The binder, a nanobody, covered a patch on a response regulator receiver protein from Roseiflexus, made up mainly of one helix face and a neighbouring loop. The helix offered basic, polar and aliphatic side chains, and the loop offered hydrophobic residues and exposed backbone.

Target sequence: MDDSTQSALILTVDVNKRNLALLTQVLHQAGYRTLSAATIAALDQALEEPISLALIDVSGFGADIWQRCQRFHERAIPLLVISARQSAALQQASIAYGARGVLVKPVIIRELLGLIRSLLQ

Starting nanobody: QVQLQESGGGLVQAGSSLRLACAATGSISSIKLMGWYRQAPGKQRGMVAIITLGGSTDYADSVKGRFTISRDNAKNTVYLQMNSLKPEDTATYYCHAIGDDIETLYDEENAYWGQGTQVTVSS

Predicted structure:
Amino acid sequence: MDDSTQSALILTVDVNKRNLALLTQVLHQAGYRTLSAATIAALDQALEEPISLALIDVSGFGADIWQRCQRFHERAIPLLVISARQSAALQQASIAYGARGVLVKPVIIRELLGLIRSLLQ
Amino acid sequence: QVQLQESGGGLVQAGSSLRLACAATGSISSIKLMGWYRQAPGKQRGMVAIITLGGSTDYADSVKGRFTISRDNAKNTVYLQMNSLKPEDTATYYCHAIGDDIETLYDEENAYWGQGTQVTVSS
């Protein structure tokens, strides 16, 4: 109970810094710690930390992002991928690279937080 | 409903400074994030700088070290101090705000925008 959601470290990955700022505020208000990455280099640095869950919008990254997604699967870190509406190919690729789920934009805050809580238990 | 009004744009020579201001008015309970975007002719609108209610900031790489965003929460006003201006900074600058009434993330419609103020930097 007291180890389930407190001190969990959530990595958020997005080229869009506005999204990262909003995610940080939402996740902090829910009691999580965060790391943010807007570049592959920042993501690689964050992978050295004890990440509890990763939330990745792959838009704006090249193919290199998928190799990083696979790293989370190999480390048994839950990965959630953010997808544009009507992108079935991206959804299928995300699952193939080990994502535990794919969320379609726009993402409802209450539903995201519920899913995160479920995955961290 | 929130209205955003920009001021401080103009025509300046390269190397000069300008300070933009954006005042938020209307039915404002809390503004979670404010910022500046810019759009040059023929280009897409892009983020320049953002500041959260708690004071955290972020910048586009092209302006880092030259521009400073700040916020007066009591006046619901955001400022952009633009130093060492370059011709590449020429654009219409738009104030941007997100209220605390959002229920969604990754949502392009969760924003208020000003009408824009022109900044022109001549060489």

All the structures and effects on binding described here came from computational prediction, not from the bench. Residues are numbered sequentially along each chain, without an antibody numbering scheme.

At the start, the binder's CDR3 ran along the target loop from Lys105 to Ile109, while CDR1, CDR2 and some framework residues met the helix from Lys17 to Gln25. Each round altered the incumbent, the best design up to that point.

In round 1, Thr52→Ser and Thr104→Gly in the binder produced far looser predicted binding than the incumbent. Thr52 in CDR2 had rested against the target's Gln25, and Thr104 in CDR3 against Pro106, Val107 and Ile108. The variant could not be placed reliably. Both substitutions removed packing surface, and glycine may also have loosened CDR3, but their effects could not be separated.

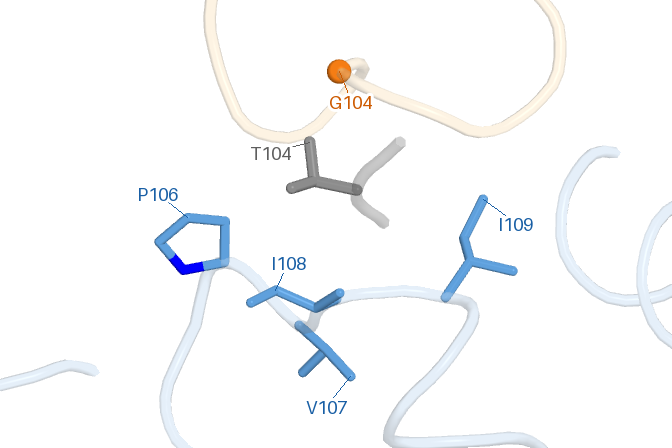
Thr104→Gly laid onto the earlier pose beside target Pro106 to Ile109, with the old side chain gray, the new one orange and the target's residues blue. Only one of the repeated predictions is pictured each time, with dashes for its possible hydrogen bonds; the description keeps to bonds found in a majority of the models.

Under Asp58→Asn and Thr104→Asn, in round 2, the modelled interface became much weaker. Asp58 in CDR2 had formed a salt bridge with the target's Lys17, which a neutral amide cannot do, and Asn104 offered the hydrophobic loop a more polar partner. Either could explain why no dependable pose emerged.

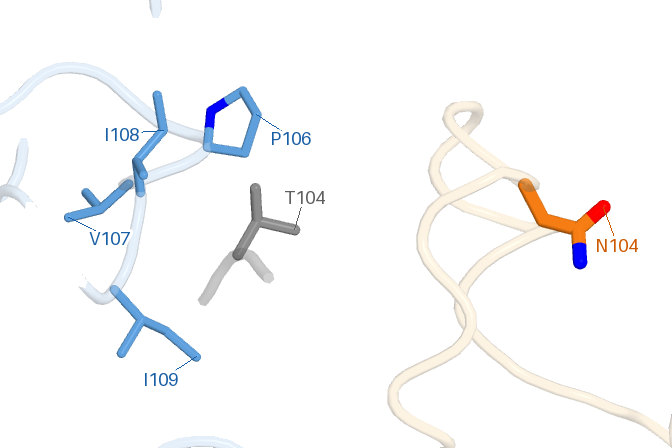
Thr104→Asn laid onto the earlier pose, with target Pro106 to Ile109.

Carrying Ser30→Arg and Thr52→Gln, the round 3 binder was predicted to attach more firmly. Position 30 in CDR1 made no steady contact before or after. Gln52 kept the packing on the target's Gln25, added a hydrogen bond to it and reached Ala21. That made the longer amide the likelier contributor, though it was not tested alone. Both substitutions passed into the new incumbent.

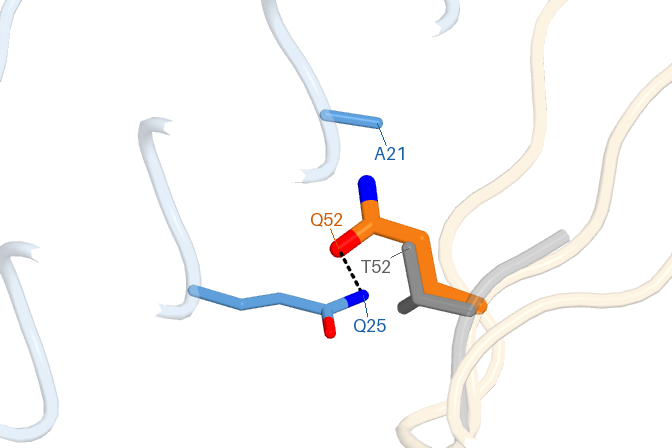
Thr52→Gln with target Ala21 and Gln25.

Round 4 introduced Glu103→Leu, and the result was a steep decline in predicted binding. Glu103 in CDR3 had made a backbone-to-backbone hydrogen bond with the target's Ile109, and the variant had no trustworthy pose. Leucine has the same backbone groups, so that contact alone did not explain the loss.

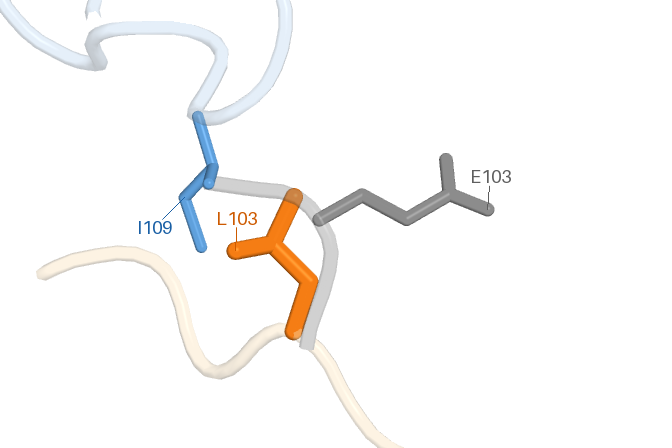
Glu103→Leu laid onto the earlier pose, with target Ile109.

For Ala111→Asp, in round 5, the computed outlook was negative. Like the alanine, this CDR3 aspartate only grazed the target's Arg18. Elsewhere the binder gained contacts with Asn19, Leu22 and Val26 on the helix, but its Ile102 left the target's Ile109 and its Thr104 left Pro106 and Val107. It appeared to have given up grip on the loop without gaining a salt bridge.

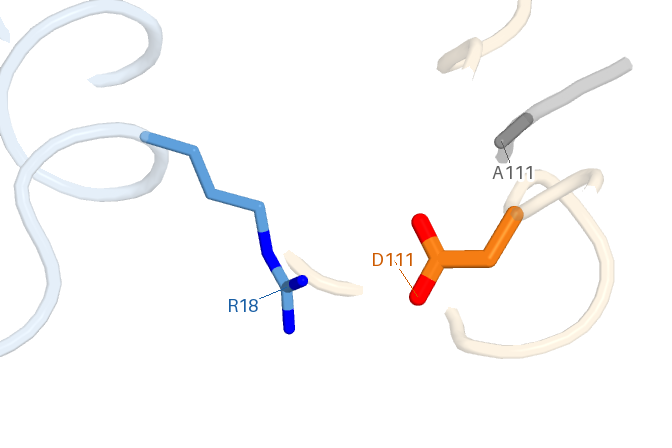
Ala111→Asp with target Arg18.

In round 6, Glu103→Met produced looser predicted binding than the incumbent. The backbone bond to the target's Ile109 survived, and the binder's Asp61 even gained a salt bridge to Lys17. With two hydrophobic replacements faring poorly, I would infer that glutamate's charge or polarity mattered in a way the direct contacts did not reveal.

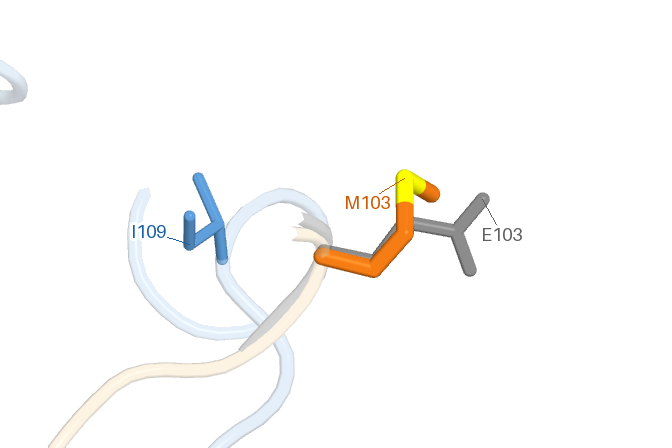
Glu103→Met with target Ile109.

Under Lys32→Leu, in round 7, the modelled interface became stronger. Lys32 in CDR1 had lain against the target's Gln25, whereas Leu32 hydrogen-bonded to it through the backbone, and the binder's Leu33 gained packing on Ala21. Hydrogen bonds from Gln52 to the target's Gln25 and from His96 to its Arg18 were lost. An uncharged, aliphatic residue probably let CDR1 settle better on this partly hydrophobic helix face. This design became the incumbent.

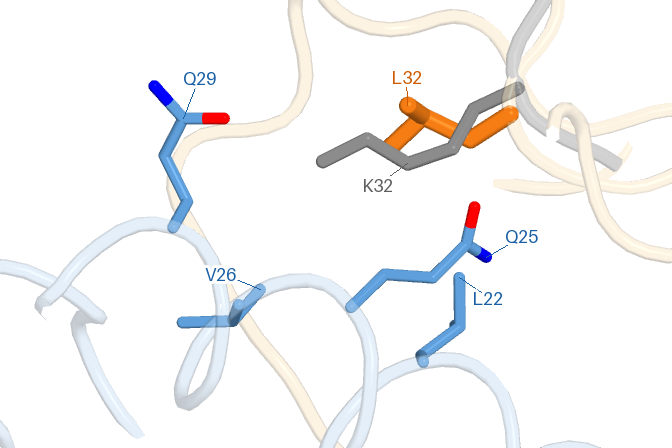
Lys32→Leu with target Leu22, Gln25, Val26 and Gln29.

Carrying Leu33→Asn and Gln52→Ser, the round 8 binder was expected to attach far less firmly. Leu33 in CDR1 had packed on the target's Arg18, Ala21 and Leu22, and Gln52 on Ala21 and Gln25. No convincing pose remained. Small polar residues would cover that stretch of helix poorly, although neither substitution could be singled out.

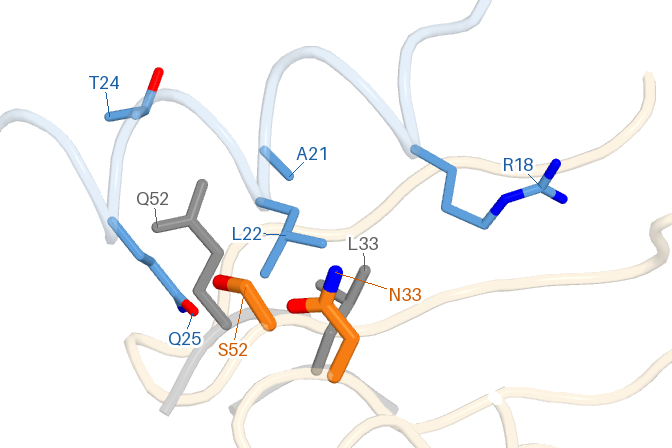
Leu33→Asn and Gln52→Ser with target Arg18, Ala21, Leu22, Thr24 and Gln25.

Round 9 brought Leu32→Phe and Asp58→Asn, and with them a sharp fall in predicted binding. The binder's position was again uncertain. The ring may have crowded the backbone bond from position 32 to the target's Gln25, or removing the charge opposite Lys17 may have been enough.

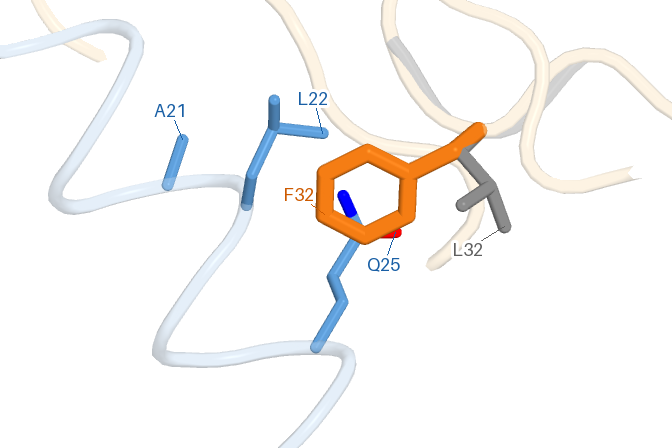
Leu32→Phe laid onto the earlier pose, with target Ala21, Leu22 and Gln25.

For Leu33→Gln, in round 10, the computed outlook was strongly negative. Glutamine merely brushed the target's Arg18, Ala21 and Leu22, where leucine had packed. The binder's Ile102 picked up Leu22, but Met47 lost its packing on Lys17, Asp58 its salt bridge, and Ile98 its contact with Arg18. Since this substitution came alone, it suggested that a hydrophobic residue here helped seat the binder along the helix.

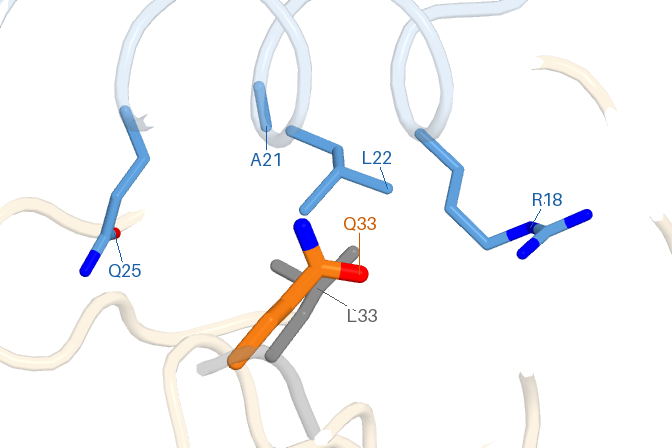
Leu33→Gln with target Arg18, Ala21, Leu22 and Gln25.

In round 11, Gln52→Tyr and Glu108→Asp produced much looser predicted binding. Tyr52 packed on the target's Arg18 and Ala21 but left Gln25. In CDR3, the shorter Asp108 lost the salt bridge that Glu108 had made with Arg18. The binder's His96 regained its hydrogen bond to Arg18, but Leu32, Leu33 and Met47 each lost a helix contact. Excess bulk at 52 and insufficient reach at 108 were both plausible causes.

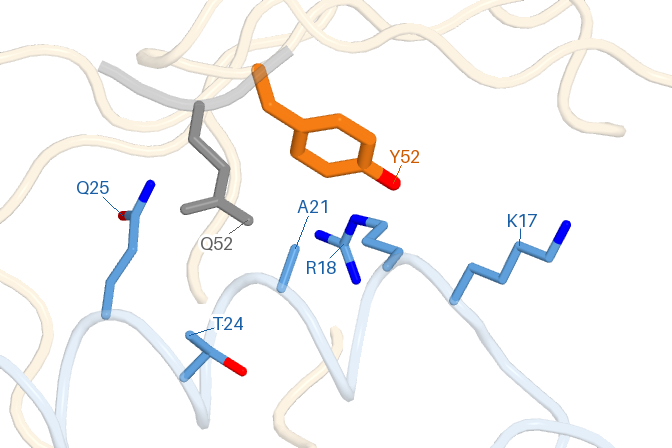
Gln52→Tyr with target Lys17, Arg18, Ala21, Thr24 and Gln25.

Under Tyr106→Trp, in round 12, the modelled interface became neither stronger nor weaker. This CDR3 tyrosine had sat among the target's Asn19, Leu23, Ile82, Lys105 and Val107. Tryptophan kept all of these, reached Leu112 and hydrogen-bonded to Asp14, while the binder's Leu105 picked up Val26. The pocket seemed to accept either ring, with no net benefit from the extra contacts, and tyrosine stayed.

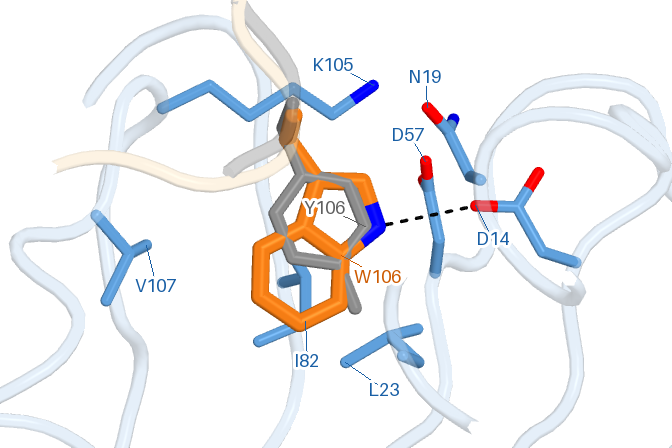
Tyr106→Trp with target Asp14, Asn19, Leu23, Asp57, Ile82, Lys105 and Val107.

Carrying Gly54→Val and Ala111→Asp, the round 13 binder was predicted to attach more firmly. Position 54 in CDR2 had no steady contact either way. This time Asp111 formed a salt bridge with the target's Arg18, displacing the binder's Glu108 in that role, and Asp107 gained a backbone hydrogen bond to the same arginine. The contrast with round 5 suggested that the aspartate depended on context, now including Leu32 and Val54, though valine might have helped in its own right. Both substitutions were carried into the new incumbent.

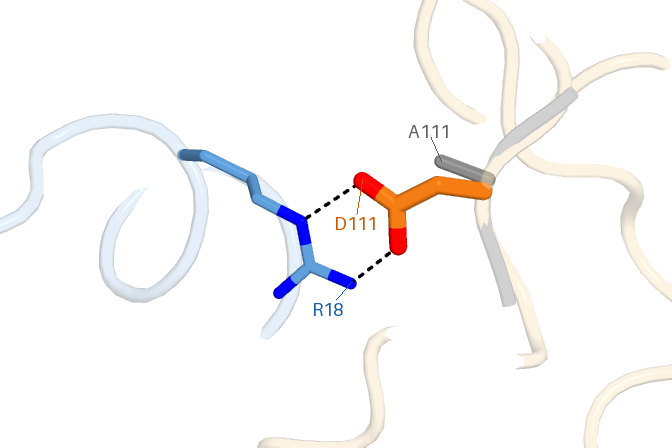
Ala111→Asp with target Arg18.

Round 14 introduced Arg30→Lys and Ile98→Val, and predicted binding did not appreciably shift. The binder's Arg30 had only skimmed the target's Gln29, and lysine made no steady contact. In CDR3, Val98 kept isoleucine's packing on Leu22 but lost that on Arg18, which was apparently dispensable here. The incumbent stood.

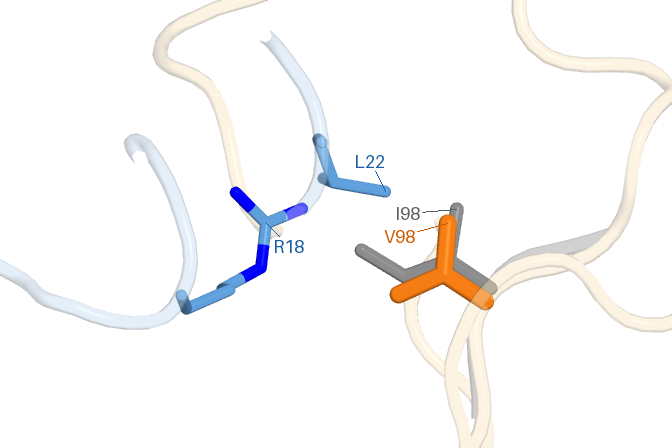
Ile98→Val with target Arg18 and Leu22.

For Asp58→Ser and Ile98→Leu, in round 15, the computed outlook was strongly negative. Ser58 scarcely reached the target's Lys17, and Leu98 packed on Leu22 without Arg18. The binder's Leu32, Leu33 and Ile50 also lost helix contacts. Because Val98 had given up the same contact harmlessly, the missing salt bridge was the better suspect, although leucine's different branching could not be excluded.

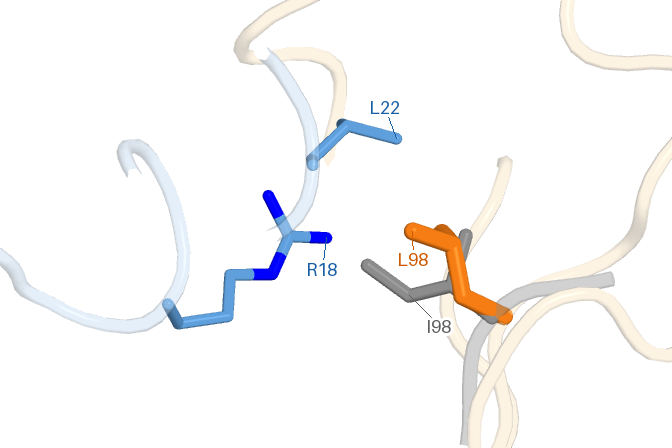
Ile98→Leu with target Arg18 and Leu22.

The best design overall was that of round 13, carrying Ser30→Arg, Lys32→Leu, Thr52→Gln, Gly54→Val and Ala111→Asp. Its interface was modelled with confidence, and its predicted binding was far better than the starting nanobody's.

Final nanobody: QVQLQESGGGLVQAGSSLRLACAATGSISRILLMGWYRQAPGKQRGMVAIIQLVGSTDYADSVKGRFTISRDNAKNTVYLQMNSLKPEDTATYYCHAIGDDIETLYDEENDYWGQGTQVTVSS

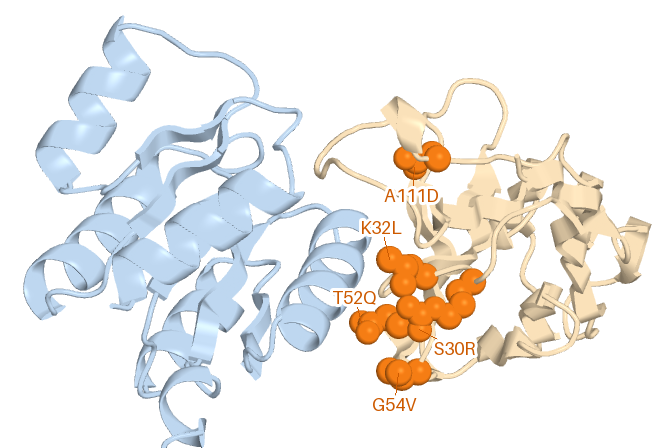
The whole final complex, with the target pale blue, the binder pale orange and the side chains that differ from the start as orange spheres.

Along the target's helix, the predictions favored aliphatic binder residues around Ala21 and Leu22: leucine at 32 and 33, and isoleucine or valine at 98, with glutamine at 52 reaching Gln25. They favored acidic partners for the two basic residues, Asp58 for Lys17 and, in the right context, Asp111 for Arg18. Along the target's loop, they favored an intact CDR3, with Glu103 and Leu105 pairing backbone with Ile109 and Val107, Thr104 lying on Pro106 to Ile108, and tyrosine or tryptophan at 106 in the adjoining pocket.

The clearest things to avoid were a polar residue at binder position 33 and a hydrophobic one at 103. Losing the charge at 58, replacing Thr104, or putting serine or tyrosine at 52 also went with much weaker predicted binding, but always alongside a second substitution, so those warnings were less certain.